# Minibinder variants against phosphoglycerate mutase

The target is a phosphoglycerate mutase from Rhodanobacteraceae, and the sequence used here may cover just one domain.

Target sequence: MAERIWVILRHAKAESEGPDGRDFSRRLTADGERDAAAAAAWLADKIGKQSARVISSPAQRALSTAQLVSAAIDGSLVTDPRIYEATPGTLLEVLNDHAADGITLLVGHNPGLEQLVALLCEGRTGEFRGMTTAGIAWVEIPKGEVEPGQGSLKAFWWP

The site lies mainly in the target's C-terminal region, across a helix, the loop after it and the last strand. The binder has 91 residues and faces this surface with an N-terminal strand and its second and third helices.

Starting binder: QHEVNFDEAIRDLREALEEIKATPEDDLEEREELEELIQQYMFMIVMFGKQKVGKETNDKIFQLKSNYFRGKYDGTIEDVVEEFLAALDAQ

This is the structural model for those sequences.
């Protein structure tokens, strides 16, 4: 394998309010749980026996999505608080800090996630909306420190 | 469940175009849903496109999408999608 894979995953559908009235604690809806399970199944099939690491926002909706995915792919899971409400530049730093050879998954939030996909693949962000909840961008990344525009989108998936 | 590659995203955008053309202009809820779907497909195609269609064509479709969604395009969603697809076909 001459390249790395970065999997960019937006958390699944969440309730509009958390149990404590805060955004951080918003939980997945029933539809969101179904969508997260479908995303996890797709990832398990695509990843197969390869080792993978999952880096998630600690916000409840992202962590719940990441836990389902991590279980399905038998992958490691850690949180990184920088992902919550992050800019695409910060998300790139998180990925560069955590990524190794093989497959790295980032579970986070829009608008930062869809802007990150554009930064990786197009080399710039734009006035884009494009990633649904539970949506997945499968991006091929060269080895080494990654600069904008060096990513190659190979697949998109959504529920 | 949806998984798309570049060619599939273009096919699906063509289908969404035909669907929105067939949707009454006063059916605002349906048109909004289709416009969001169109926005998703245009996003995907641009993100695939640098590697698939080269820089010149990809810059053009990038600019068309960006202009429409920034309110700087003089035309309808149907008009911009037709121009977007035409740019892809011309290569």
């Amino acid at each position: 394998m001459a390249e790395r894979i970065w999997v960019i995953l937006r958390h699944a559908k969440a309730e509009s309010e958390g149990p404590d009235g805060r955004d951080f604690s918003r939980r997945l809806t029933a539809d969101g749980e179904r969508d997260a399970a479908a995303a996890a199944a797709w990832l398990a099939d695509k990843i197969g026996k390869q080792s993978a690491r999952v880096i998630s926002s600690p916000a409840q909706r992202a962590l719940s999505t990441a836990q389902l995915v991590s279980a399905a792919i038998d992958g490691s899971l850690v949180t990184d608080p920088r992902i919550y409400e992050a800019t695409p530049g910060t998300l790139l730093e998180v990925l560069n800090d955590h990524a190794a050879d093989g497959i790295t998954l980032l579970v986070g939030h829009n608008p930062g996630l869809e802007q990150l996909v554009a930064l990786l693949c197009e080399g710039r962000t734009g006035e884009f909306r494009g990633m649904t909840t539970a949506g997945i961008a499968w991006v091929e990344i060269p080895k080494g420190e990654v600069e904008p525009g060096q990513g190659s989108l190979k697949a998109f998936w959504w529920p | 469940q949806h998984e798309v590659n570049f060619d599939e995203a273009i096919r699906d955008l063509r289908e969404a175009l035909e669907e929105i053309k067939a949707t009454p202009e006063d059916d605002l809820e349906e048109r909004e849903e289709l416009e969001e779907l169109i926005q998703q497909y245009m996003f995907m195609i641009v993100m695939f496109g640098k590697q698939k269609v080269g820089k010149e064509t990809n810059d053009k479709i990038f600019q068309l999408k960006s202009n429409y969604f920034r309110g700087k395009y003089d035309g309808t969603i149907e008009d911009v999608v037709e121009e977007f697809l035409a740019a892809l076909d011309a290569q």

All structures and outcomes described here are computed predictions, not laboratory measurements. Each round mutates the parent, meaning the best design so far, and is judged against it.

## Round 1: I20L, M47I, F48M

Binder Ile20, in helix 1, has no steady target contact. In helix 2, Met47 rests against target Val117, Ala118, Glu122 and Phe128, while Phe48 covers target Leu153, Lys154 and Ala155.

The variant scores level with the parent and is not kept. Leu20 stays off the interface, Ile47 meets target Ala118, Cys121, Phe128 and Leu153, and Met48 retains only Leu153. Binder Val4 loses a backbone hydrogen bond, but new contacts from binder Val46 and Lys50 may offset the losses.

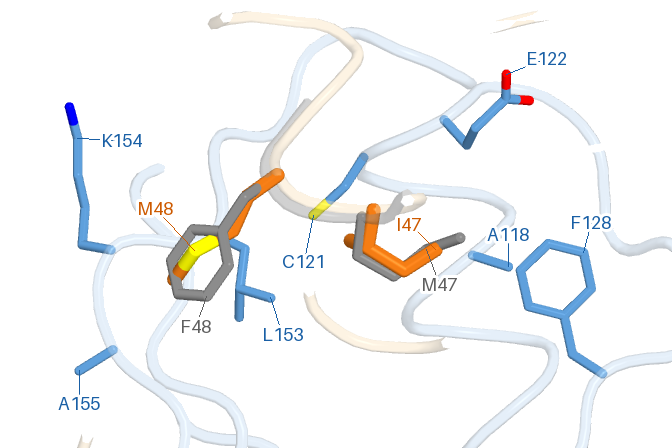
M47I and F48M near target Ala118, Cys121, Phe128 and Leu153, with old side chains in gray, new ones in orange and target residues in blue. Only one of the repeated predictions is pictured each time, with dashes for its possible hydrogen bonds; the discussion ignores those that don't recur across predictions.

## Round 2: M47V, F62R, K65F

Met47 changes again, along with two helix 3 residues. Phe62 lies against target Glu122, Arg124 and Phe128, and Lys65 only grazes the target loop from Glu127 to Arg129.

This combination scores far below the parent and is dropped. Val47 touches target Cys121 and Leu153, and Phe65 meets target Phe128. Arg62 forms a salt bridge with target Glu122 but sits near the like charge of Arg124. Binder Phe43 also loses some packing. Charge repulsion and poorer hydrophobic contact are plausible causes, though no single mutation can be blamed.

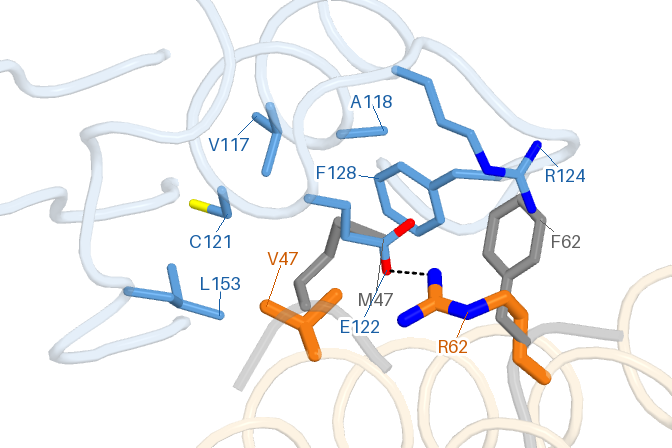
M47V and F62R with target Cys121, Glu122, Arg124, Phe128 and Leu153.

## Round 3: E3L, V4L, Y41Q

On the binder strand, Glu3 hydrogen bonds to target Trp42, and Val4 pairs with the backbone of target Phe156. Both Val4 and Tyr41, in helix 2, lean on target Trp158.

The result scores below the parent, which stays. Leu4 preserves the valine's contacts, but Leu3 touches Trp42 without the hydrogen bond, and Gln41 hardly reaches Trp158. Reduced contact with these two target tryptophans may be the cost.

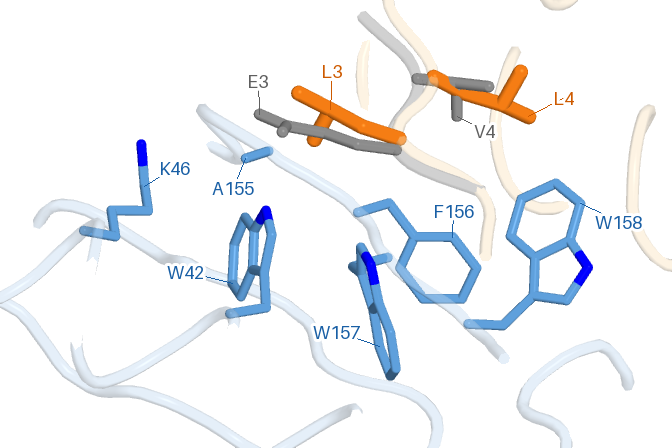
E3L and V4L beside target Trp42, Phe156 and Trp158.

## Round 4: Q63D

Binder Gln63, in helix 3, makes no lasting contact with the target.

Aspartate here scores above the parent, so Q63D is carried forward. Asp63 forms a salt bridge with target Arg124, which already pairs with binder Asp59. Added negative charge beside this arginine probably explains the gain, although contacts also shift elsewhere, including along the binder strand.

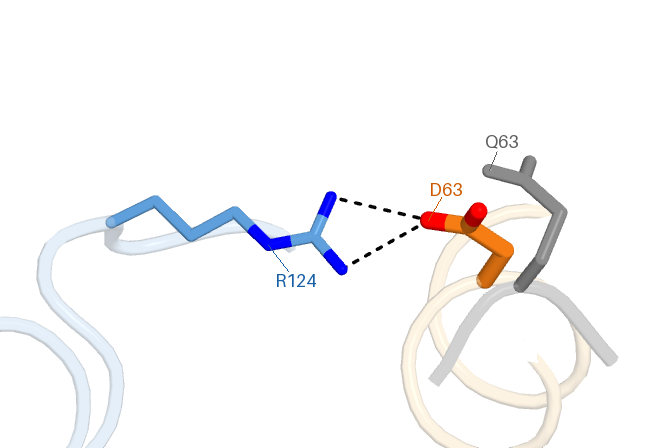
Q63D and target Arg124.

## Round 5: E36R

Glu36 sits in binder helix 2 without a steady partner on the target.

Reversing its charge scores below the parent, and glutamate stays. Arg36 only brushes target Thr132, while other contacts come and go elsewhere. These changes do not clearly explain the drop.

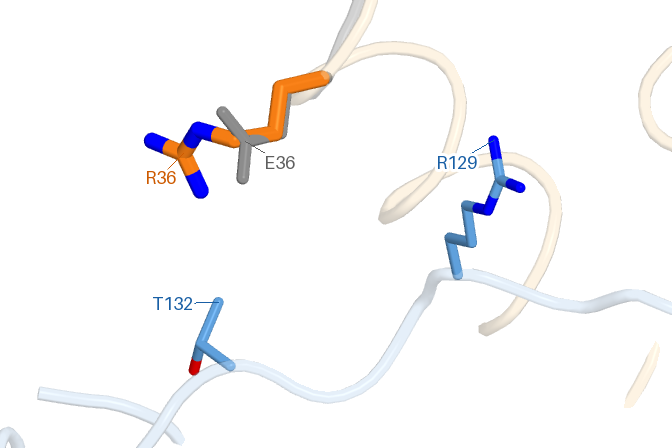
E36R with target Arg129 and Thr132.

## Round 6: R70H

In the current parent, Arg70 of helix 3 has no persistent target contact.

The mutant scores below the parent and is set aside. Yet His70 lies against target Glu127 and hydrogen bonds to both its side chain and its backbone. The contacts do not account for the loss, a reminder that extra hydrogen bonds need not improve a design.

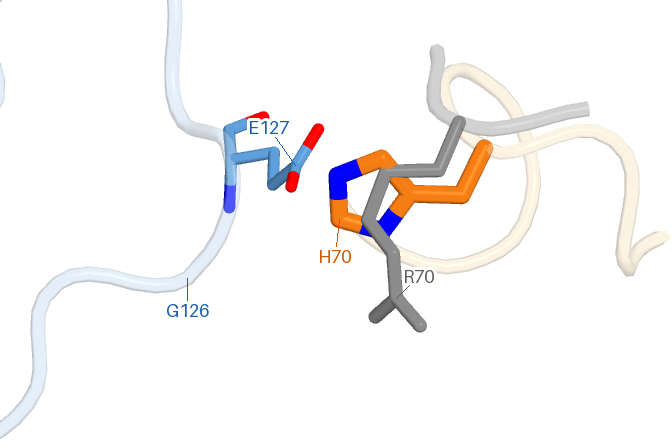
R70H next to target Gly126 and Glu127.

## Round 7: H2D

His2, on the binder strand, shares a backbone hydrogen bond with target Trp158.

The variant scores about even with the parent and is not adopted. Asp2 loses that bond and barely reaches target Trp157, while binder Glu3 gains a salt bridge to target Lys46. The two effects may cancel.

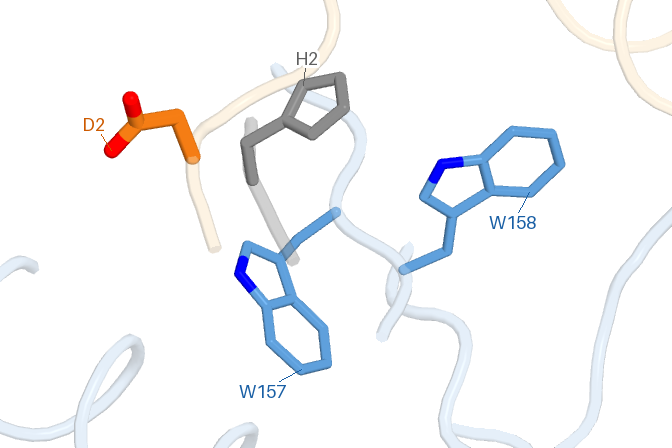
H2D alongside target Trp157 and Trp158.

## Round 8: K65S

Binder Lys65, in helix 3, hydrogen bonds to the backbone of target Arg129 in this parent.

With serine, the design scores above the parent and replaces it. Ser65 gives up the bond and settles against target Phe128. Binder Gln1 and His2 regain contacts at the target's C-terminus, though Val4 loses its backbone pairing. A short side chain may fit more easily against the target loop.

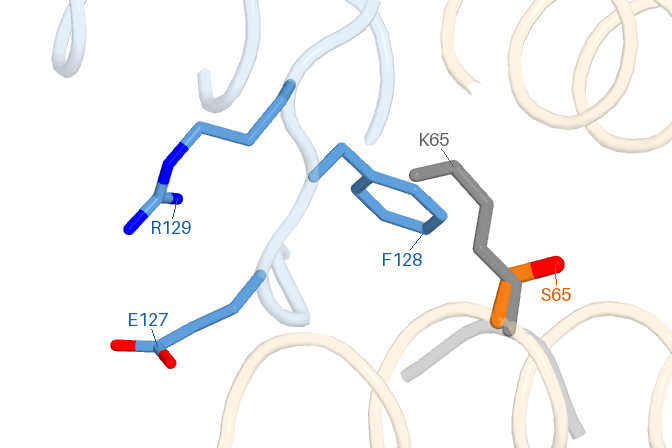
K65S with target Glu127, Phe128 and Arg129.

## Round 9: M47I

This mutation from round 1 now appears alone. Binder Met47 contacts target Val117, Ala118, Glu122 and Phe128.

Isoleucine scores on a par with the parent, so methionine remains. Ile47 keeps target Val117 and Ala118 and exchanges the other two for Cys121 and Leu153. This largely hydrophobic patch seems to accept either arrangement.

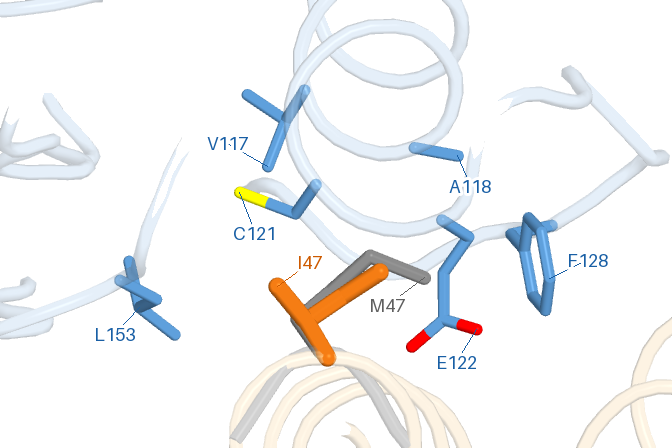
M47I among target Val117, Ala118, Cys121, Glu122, Phe128 and Leu153.

## Round 10: Q51F

Gln51, in binder helix 2, makes only glancing contact with target Ser152.

The change scores much the same as the parent and is left out. Phe51 makes fuller contact with that serine, but a small polar residue probably offers an aromatic ring little to gain.

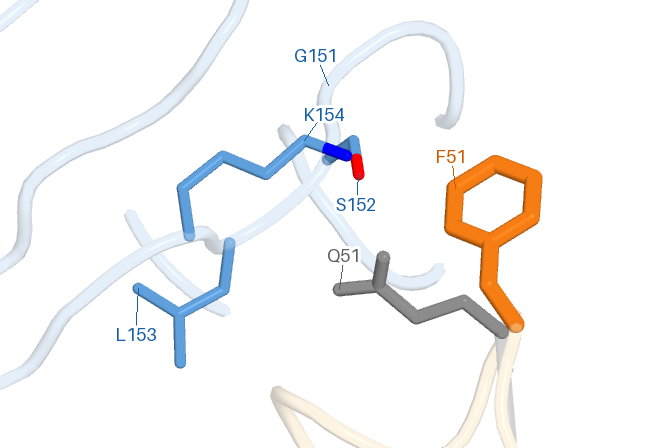
Q51F near target Gly151, Ser152, Leu153 and Lys154.

## Round 11: Q40Y, F43K, M44F

All three positions lie in binder helix 2. Gln40 touches target Thr132, and Met44 rests on target Phe156 and Trp158. Phe43 is surrounded by target Glu114, Val117, Phe128, Gly130, Met131 and Phe156.

The triple mutant scores far below the parent and is discarded. It cannot be placed on the target with confidence, so its contacts are unknown. A charged lysine in the mostly nonpolar space of Phe43 is a likely cause, but F43K is not tested alone.

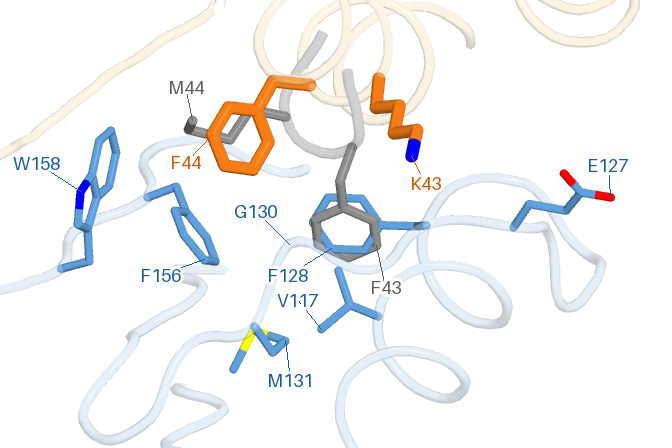
F43K and M44F with target Val117, Phe128, Met131, Phe156 and Trp158.

## Round 12: V4I

Val4, on the binder strand, currently touches just target Trp158.

The variant scores level with the parent, and valine stays. Ile4 keeps that contact and restores the backbone bond to target Phe156, while binder Glu3 pairs with target Lys46. These additions bring no evident benefit, and the two similar side chains appear interchangeable.

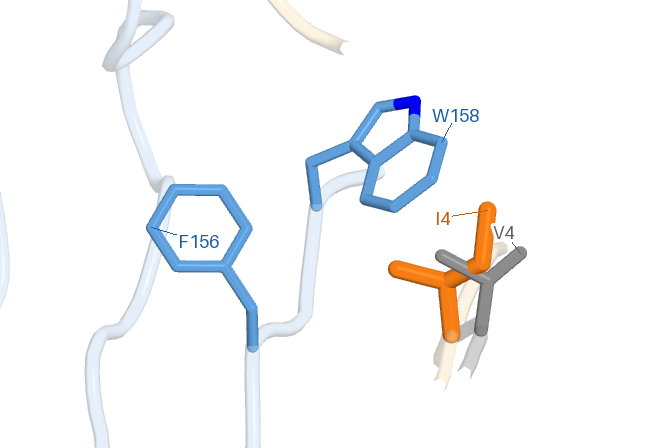
V4I beside target Phe156 and Trp158.

## Round 13: M44F

One mutation from round 11 is now made separately. Binder Met44 lies against target Phe156 and Trp158.

Scoring about the same as the parent, it is not retained. Phe44 keeps target Phe156 and trades Trp158 for Leu153, while binder Gln40 picks up the tryptophan. This tolerance suggests that the loss in round 11 comes from the other mutations or from the combination.

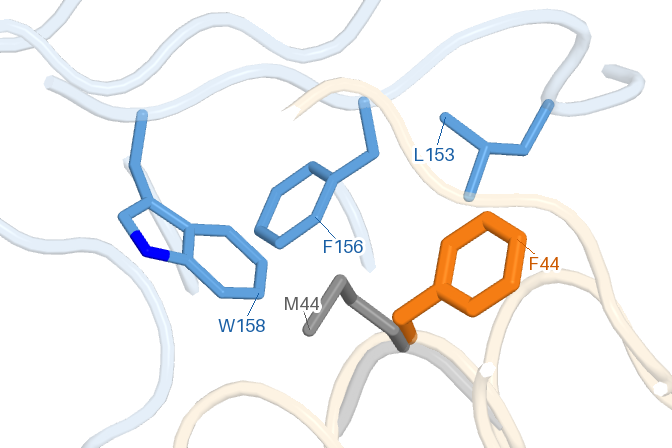
M44F with target Leu153, Phe156 and Trp158.

## Round 14: Q39G, M44A, F69Y

In binder helix 2, Gln39 touches target Arg129, and Met44 touches target Phe156 and Trp158. Phe69, in helix 3, lies along target Glu127, Phe128 and Arg129.

Together the mutations score above the parent, and all three are carried forward. Gly39 only skims the target loop, Ala44 keeps target Phe156, and Tyr69 holds the same partners as the phenylalanine. Binder Val4 regains its backbone pairing, and Gln40 now reaches target Gly130 and Trp158. Smaller side chains may let helix 2 seat better, but the credit cannot be divided among the three.

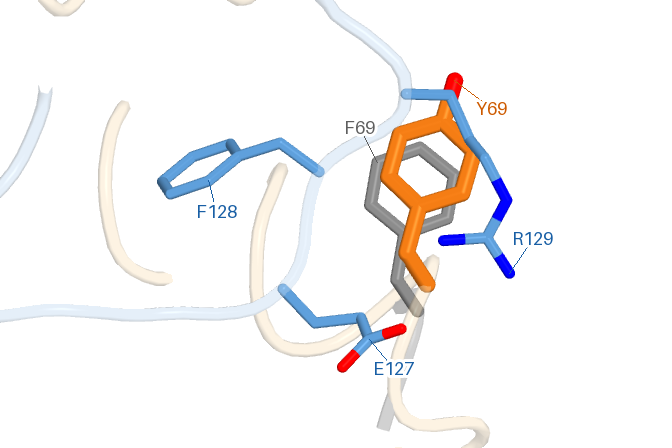
F69Y against target Glu127, Phe128 and Arg129.

## Round 15: M47W, F48E, Y69E

Binder Met47 contacts target Val117, Ala118, Glu122, Phe128 and Leu153. Phe48 covers the target strand from Leu153 to Phe156, and Tyr69 covers the target loop from Glu127 to Arg129.

This variant scores far below the parent, which stands. No reliable complex is predicted. Tryptophan may crowd position 47, and the glutamates put charge where aromatic rings were packed, but these effects cannot be separated.

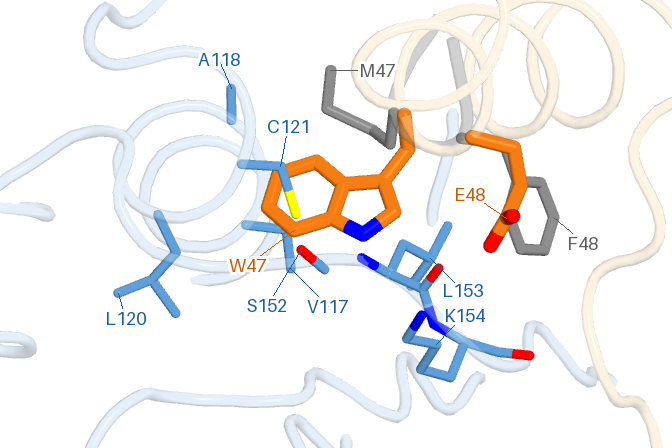
M47W and F48E, overlaid on the parent's pose, with target Val117, Ala118, Cys121, Leu153 and Lys154.

## The best design

The round 14 variant is the best overall. It carries Q39G, M44A, Q63D, K65S and F69Y, scores far above the starting binder and has a confidently predicted interface.

Final binder: QHEVNFDEAIRDLREALEEIKATPEDDLEEREELEELIGQYMFAIVMFGKQKVGKETNDKIFDLSSNYYRGKYDGTIEDVVEEFLAALDAQ

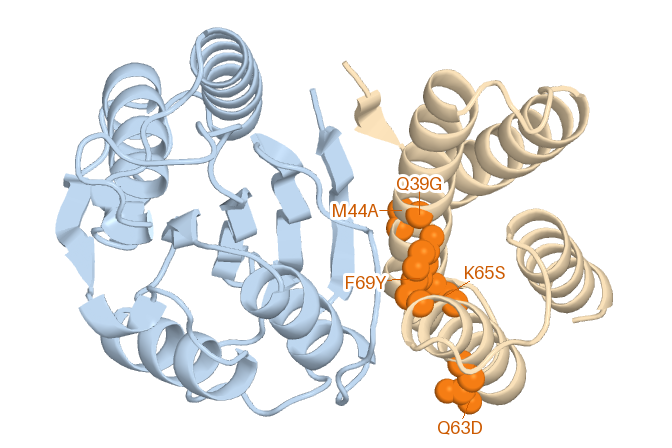
The final complex, with the target in pale blue, the binder in pale orange and side chains that differ from the start as orange spheres.

## What this target wants from a binder

The predictions favor a hydrophobic center on binder helix 2. Phe43 sits among target Val117, Phe128, Met131 and Phe156, methionine or isoleucine serves at position 47, and Phe48 covers the target strand. Position 44 need not be large, at least alongside Gly39 and Tyr69.

On helix 3, they favor acidic Asp59 and Asp63 facing target Arg124, aromatic residues at 62 and 69 around target Phe128, and a small serine at 65. At the other edge, the binder strand pairs with the backbones of target Phe156 and Trp158, supported by Glu3 on target Trp42 and Tyr41 on target Trp158.

The main thing to avoid is charge in place of the binder's interface aromatics. Every variant that scores far below its parent does this at position 43, 48, 62 or 69, though always alongside other mutations. The predictions also disfavor E36R, R70H and the combination of E3L, V4L and Y41Q.